What a nucleoside 2-deoxyribosyltransferase asks of a small helical binder

Our target is a nucleoside 2-deoxyribosyltransferase from Bacteria candidate phyla, and the binder is a 93-residue miniprotein.
Target sequence: MKIFISHKFRGADKADLRIKLGEISFILEKNGHQTILYFRDKENWQTRNFPPGKVIKEAFKEIRKCDAVLALIDHRETSEGMLLEIGYAKALDKKIILLISKNLPSPTLEAIADKVLKFSNLKDFDKKLKNYGN
Starting binder: MLEKAAKLLKKLIEKIGGDKDKIIEVAKKISEKAKNNEEAQKIIDDFIKKIKSIGDGEKGENKAIDALIMFVFKLVDIDDEVFKIVKEVVESL

Here is the predicted structure of the unmutated complex.
Amino acid sequence: MKIFISHKFRGADKADLRIKLGEISFILEKNGHQTILYFRDKENWQTRNFPPGKVIKEAFKEIRKCDAVLALIDHRETSEGMLLEIGYAKALDKKIILLISKNLPSPTLEAIADKVLKFSNLKDFDKKLKNYGN
Amino acid sequence: MLEKAAKLLKKLIEKIGGDKDKIIEVAKKISEKAKNNEEAQKIIDDFIKKIKSIGDGEKGENKAIDALIMFVFKLVDIDDEVFKIVKEVVESL
């Protein structure tokens, strides 16, 4: 599958985020998927004063090209951008995969996701992904 | 092993950042210690070519860091022996 990786950008430690998202991307690609990380692939991790709505509109363009959205839920605070991306993908009948920290339940997102992967670390992610049906 | 690799990557990036010359030097040290591993050699050769193709400046440094992250994950996924080599090289910096 071609998978858009949805994640919180604002307020995240940039170095830790880059490594974690790189690990998720690597695991997905090792399992035969293609990944899109918007800020890595399109913005080179640069933050800029973009007009309101530019980033989300570009993300929507990328989501339309994908089969699925994988949303990383690893922070207590909600992300407006992630919620918009998930909602847009759901409206387009894209597959919704939650990769969610076990300490951060999100009942509404879990209820609309096609797959919920709970994690405390990423070591079992590879095995769970291999068992994932098409 | 990937969790340990993530911690190792944080140390590596703190030590050398996105400095292309230092990144290539690290890759060559890993290549020397892993010379009998054909899978590692292919990954290393492809990586060095990629780093040399990256431009200079802040944009280039960011691209080099992203490439370095994927490079380390690819290497440590080969086996525990390659992971130990990567760890030795990073800790020797």
Nothing here was measured: the complexes are computed models, and each change is judged by how well its modelled interface scores.

The first mutant puts glycine in place of Asp66, in the binder's helix 4, and it comes out behind the starting design in the prediction. So the starting design remains the incumbent, the version each new mutant is built on and compared with. In it, Asp66 forms a salt bridge with the target's Arg18, hydrogen-bonds to the target's Trp45, and lies against Arg40 and Trp45. Glycine has no side chain to do any of this, and only a faint touch on Trp45 survives. Nearby, binder residues Lys59 and Asn62 also lose hydrogen bonds to the target, though Asn62 picks up some packing on Trp45 and Gln46. The likeliest reason for the drop is the lost negative charge opposite Arg18.

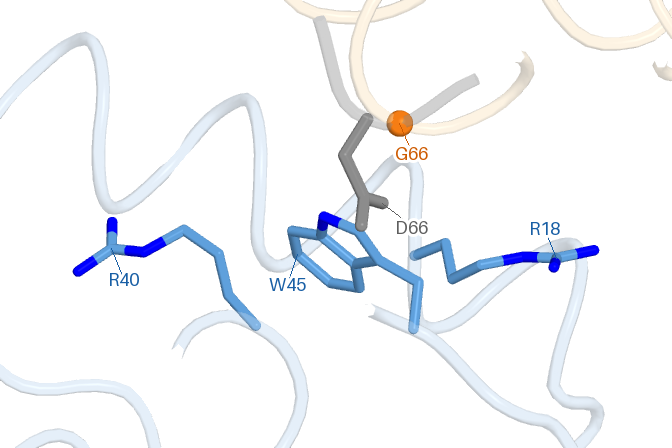
Glycine (orange) in place of the binder's Asp66 (gray), with the target's Arg18, Arg40 and Trp45 in blue. These views use one predicted model apiece and draw its polar contacts as dashes; some don't hold up in repeat predictions, and the text doesn't count them.

Next, lysine in place of Asp77, further along helix 4. This substitution is predicted to impair binding, and the incumbent stays. Asp77 rests against the target's Phe26 and pairs its negative charge with the target's Lys30. The new lysine still reaches Phe26, but its positive charge now sits close to two target lysines, Lys30 and Lys130. An attraction has probably become a repulsion. The binder's Lys74 also loses its packing on Phe26 in this model.

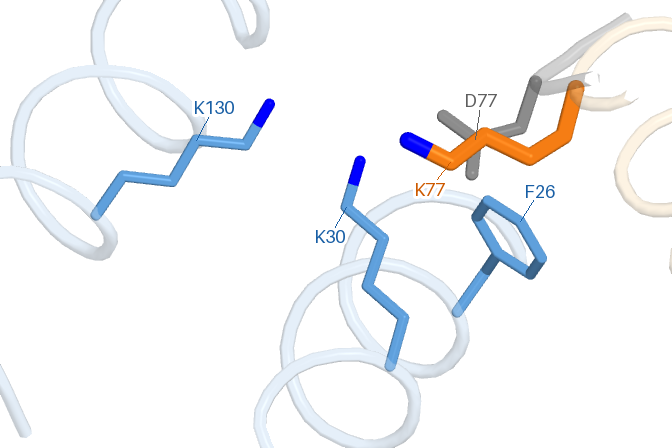
Lysine in place of the binder's Asp77, shown with the target's Phe26, Lys30 and Lys130.

Now tyrosine in place of Phe73, again in helix 4. This mutant comes out ahead in the prediction and becomes the new incumbent. Phe73 sits against the target's Gly22, Glu23 and Phe26. Tyrosine keeps all three of those contacts, and its side chain adds a hydrogen bond to the backbone of the target's Ile19. The gain plausibly comes from that extra bond, made at no cost to the aromatic packing. The binder's Lys10 also settles against the target's Asp16 here.

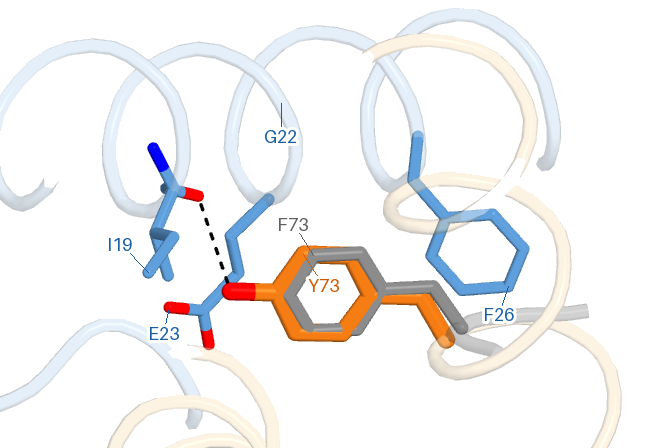
Tyrosine in place of the binder's Phe73, shown with the target's Ile19, Gly22, Glu23 and Phe26.

With Tyr73 in place, the next mutant has serine in place of Asp79, in a loop of the binder. It comes out level with the incumbent, which is kept. Neither the aspartate nor the serine makes any lasting contact with the target. A change in charge and size this far from the interface would be expected to matter little, and the prediction agrees.

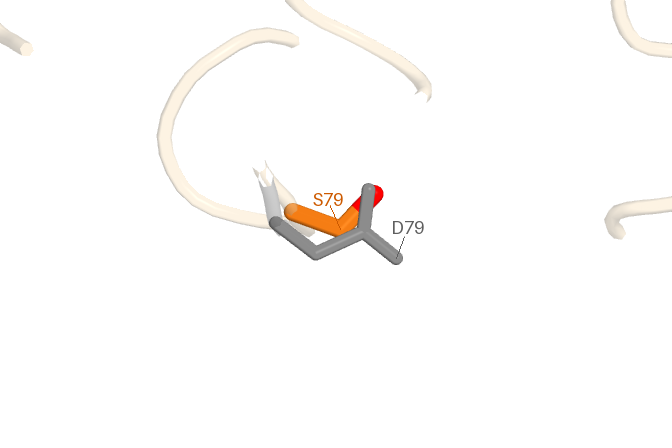
Serine in place of the binder's Asp79, with no target residue close enough to be drawn.

The following mutant carries two substitutions in helix 4: tryptophan in place of Met70, and glutamine in place of Asp77. Together they come out far behind, and neither is kept. In the incumbent, Met70 packs against the target's Gly22 and Phe26. Asp77 touches Phe26 and holds its salt bridge with Lys30, although the target's Asp126, another negative charge, is also near. In the mutant, the model cannot place either new side chain with confidence, so there are no new contacts to interpret. Tryptophan may be too bulky for position 70, and glutamine gives up the charge at 77, but this pair cannot tell us how much each one costs.

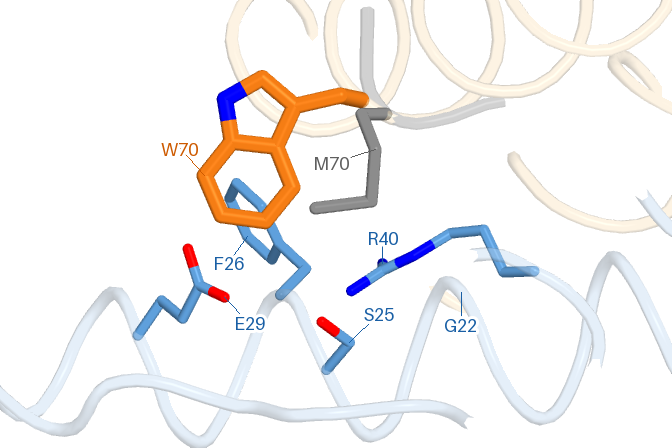
Tryptophan in place of the binder's Met70, shown with the target's Gly22, Ser25, Phe26, Glu29 and Arg40.

We turn to helix 1 of the binder, with isoleucine in place of Leu2. The prediction puts this mutant about even with the incumbent, so nothing changes. Leu2 leans on the target's Glu23 and Ile27, while isoleucine only grazes Glu23. Contact is lost without a visible penalty, which suggests that this end of helix 1 contributes little to the predicted binding.

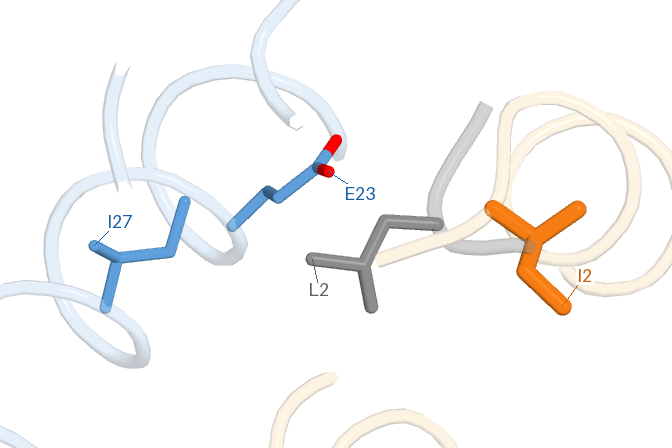
Isoleucine in place of the binder's Leu2, shown with the target's Glu23 and Ile27.

Back in helix 4, alanine in place of Glu58. Here too the result is a tie, and the incumbent stands. Glu58 hydrogen-bonds to the target's Gln46 and packs against it. Alanine is too short for that and merely brushes Asn44 and Gln46. The binder's Lys10 also loses its packing on Asp16. Since the score hardly moves, the hydrogen bond to Gln46 seems to be worth little in this model.

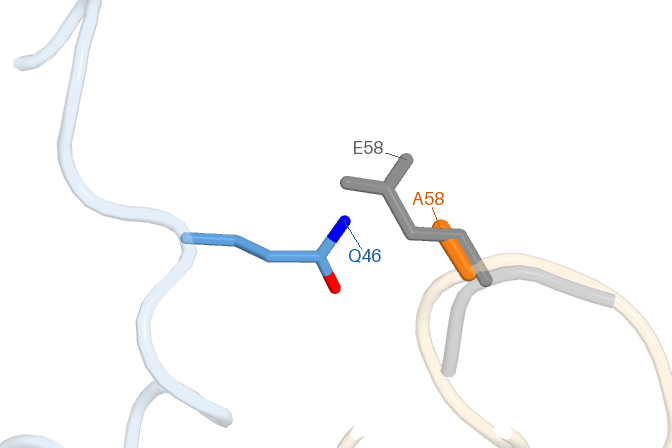
Alanine in place of the binder's Glu58, shown with the target's Gln46.

One turn further along the same helix, glutamate in place of Asn62. This substitution is predicted to improve binding, and the mutant becomes the incumbent. Asn62 hydrogen-bonds through its side chain to the target's Arg18 and to the backbone of Asn44, and its own backbone also bonds to Arg18. Glutamate keeps that backbone bond and the packing on Asn44. In place of the side chain's old hydrogen bonds, it forms salt bridges with the target's Lys14 and Arg18 and a hydrogen bond to Gln46. Glu58 gives up its own bond to Gln46, and Lys10 its packing on Asp16. A negative charge facing two positive ones is the probable source of the gain.

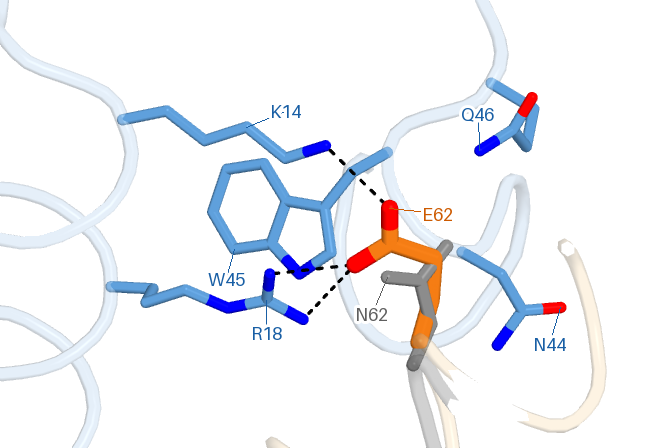
Glutamate in place of the binder's Asn62, shown with the target's Lys14, Arg18, Asn44, Trp45 and Gln46.

The next mutant combines alanine in place of Glu3, in helix 1, with methionine in place of the new Glu62. It comes out far behind in the prediction, and both substitutions are dropped. At position 3, glutamate and alanine alike do no more than skim the target's Glu23. At position 62, methionine loses both salt bridges, the packing on Asn44 and the bond to Gln46, leaving only the backbone hydrogen bond to Arg18. The contacts point to the lost charge at 62 as the main cause, but the two changes were made together, so that remains an inference.

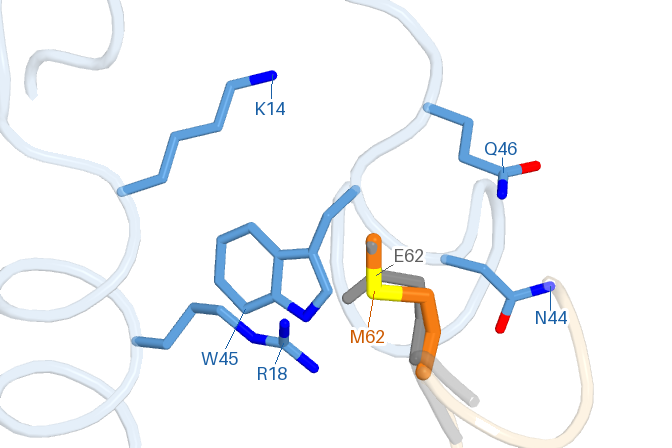
Methionine in place of the binder's Glu62, shown with the target's Lys14, Arg18, Asn44, Trp45 and Gln46.

Another pair: valine in place of Lys59, in helix 4, and valine in place of Leu93, the binder's last residue. This mutant comes out ahead, and both substitutions go forward in the new incumbent. Lys59 packs against the target's Asn44, and so does Val59. Position 93 has no steady contact with the target before or after. Nearby, Glu62 gains packing on the target's Trp45 but loses its hydrogen bond to Gln46. These contacts do not really explain the improvement, and nothing here shows which valine deserves the credit.

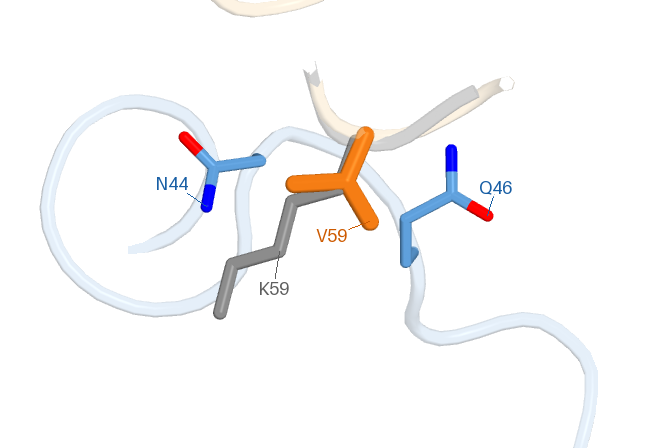
Valine in place of the binder's Lys59, shown with the target's Asn44 and Gln46.

Now a subtle one, leucine in place of Ile69 in helix 4. The mutant comes out far behind, and the incumbent holds. Both side chains pack against the target's Arg18 and Ile19, so the direct contacts look the same. The differences lie next door: the binder's Leu9 loses its packing on Ile19, Met70 loses Gly22, and Lys10 gains Ile19. Leucine and isoleucine are equally greasy but differently shaped, so shape may be what counts here, though the contacts alone would not have foretold so large a drop.

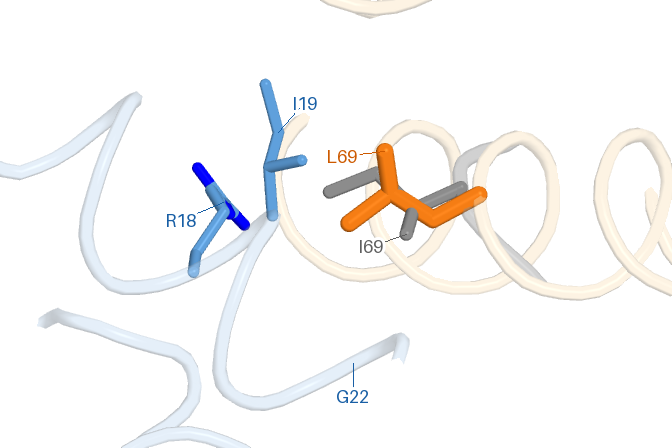
Leucine in place of the binder's Ile69, shown with the target's Arg18, Ile19 and Gly22.

Then aspartate in place of Lys63, also in helix 4. It is predicted to impair binding badly, and the incumbent is unchanged. Lys63 packs against the target's Asn44. Aspartate hydrogen-bonds to Asn44 instead, but the packing is gone, and so are Val59's contact with Asn44 and Glu62's contact with Trp45. One new hydrogen bond apparently does not make up for the packing lost around it. Even so, the size of the drop is more than these contacts readily explain.

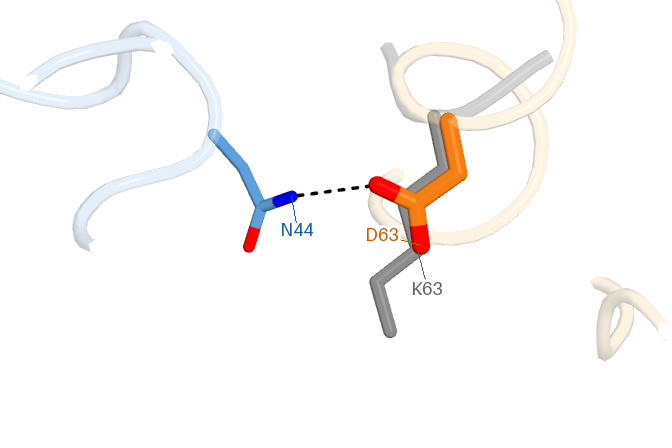
Aspartate in place of the binder's Lys63, shown with the target's Asn44.

In helix 1, arginine in place of Lys10. The two versions are predicted to bind about equally well, and the incumbent is retained. Lys10 forms a salt bridge with the target's Asp16 and packs against it. Arginine keeps the salt bridge and rests on Ile19 instead. Both side chains are long and positively charged, which is probably why the exchange is neutral.

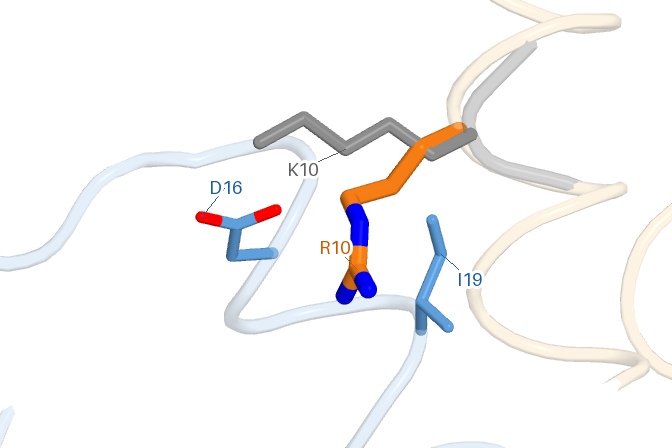
Arginine in place of the binder's Lys10, shown with the target's Asp16 and Ile19.

We return to position 73 with tryptophan in place of Tyr73. This mutant comes out behind, so tyrosine stays. Tryptophan still hydrogen-bonds to the backbone of the target's Ile19 and still packs on Glu23 and Phe26, but it trades Gly22 for Ile19. Over in helix 1, Leu2 leaves the target's Phe26 and Ile27 for Lys123. The larger ring system may simply be too big to fit without disturbing its surroundings.

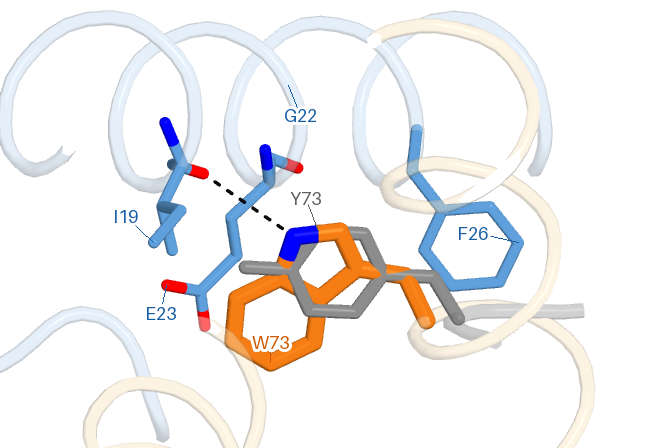
Tryptophan in place of the binder's Tyr73, shown with the target's Ile19, Gly22, Glu23 and Phe26.

Position 70 also comes up again, this time with asparagine in place of Met70. The substitution is predicted to impair binding, and the incumbent remains. Methionine packs against the target's Gly22 and Phe26, whereas asparagine just skims Phe26. A smaller, polar side chain is a poor partner for an aromatic ring, which fits the result.

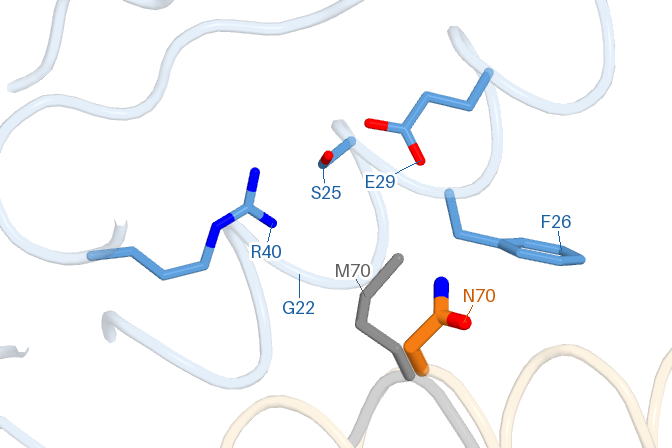
Asparagine in place of the binder's Met70, shown with the target's Gly22, Ser25, Phe26, Glu29 and Arg40.

Next, tyrosine in place of Lys74, still in helix 4. It comes out behind the incumbent, which is kept. On paper the new contacts look attractive: tyrosine keeps the packing on the target's Phe26 and adds a hydrogen bond to Glu29, while Met70 gains Ser25. The one listed loss is Glu62's packing on Trp45, some distance away. The contacts do not clearly account for this result.

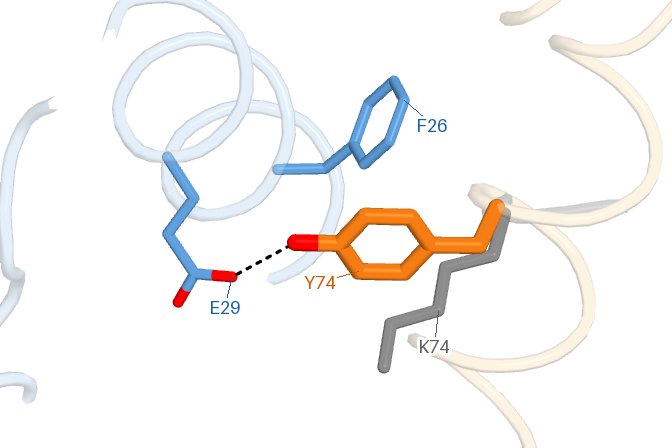
Tyrosine in place of the binder's Lys74, shown with the target's Phe26 and Glu29.

Another double mutant has serine in place of Ala6, in helix 1, and aspartate in place of Glu62. It comes out far behind, and the incumbent stands. Ala6 scarcely meets the target's Ile19, while Ser6 hydrogen-bonds to Glu23. Asp62 keeps the salt bridges with Lys14 and Arg18 and the backbone bond to Arg18, and gains a hydrogen bond to Gln46, but it loses the packing on Asn44 and Trp45. Aspartate is one carbon shorter than glutamate, which may explain the lost packing. With two changes at once, the blame cannot be assigned.

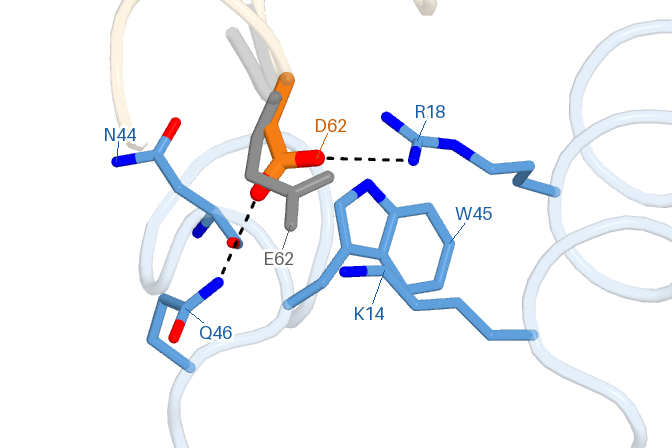
Aspartate in place of the binder's Glu62, shown with the target's Lys14, Arg18, Asn44, Trp45 and Gln46.

That leaves the mutant with the two valines as the overall best. It differs from the starting design by Val59, Glu62, Tyr73 and Val93, is predicted to bind far better, and has an interface the model places with confidence.
Best design: MLEKAAKLLKKLIEKIGGDKDKIIEVAKKISEKAKNNEEAQKIIDDFIKKIKSIGDGEVGEEKAIDALIMFVYKLVDIDDEVFKIVKEVVESV

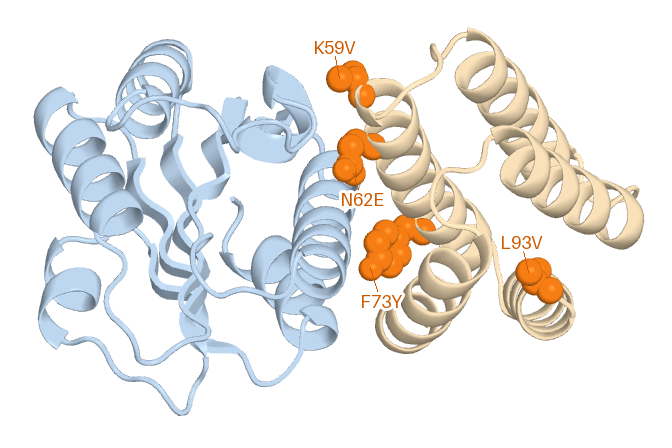
The whole final complex, with the target in pale blue, the binder in pale orange, and the side chains that differ from the start as orange spheres.

So what does this target want from a binder, as far as the predictions go? They favor negative charge along helix 4, where the target offers positive partners: an acid at 66 for Arg18, an acid at 77 for Lys30, and glutamate at 62 for Lys14 and Arg18. Glutamate beats asparagine at 62 outright. Methionine and aspartate fared badly there, but each was tested alongside a second change. On helix 1 the charge is reversed, and position 10 wants a long positive side chain facing Asp16, with lysine and arginine equally good.

Between those charges, the predictions favor a close-fitting, mostly greasy strip over Gly22, Phe26 and Ile19. Position 73 wants an aromatic ring that can also hydrogen-bond, and tyrosine does better than either phenylalanine or the bulkier tryptophan. Position 70 prefers methionine to asparagine, and probably to tryptophan. Position 69 wants isoleucine, and even leucine costs a great deal. Lysine is the better choice over aspartate at 63 and over tyrosine at 74, though the contacts explain those two preferences less well. Valine at 59 is compatible with the best design, but its own contribution is unproven.

Avoid placing positive charge near Lys30, removing the acid opposite Arg18, or trading snug packing for a single new hydrogen bond. Positions 2, 58 and 79 tolerated the one change tried at each, so they look like the freer places to vary.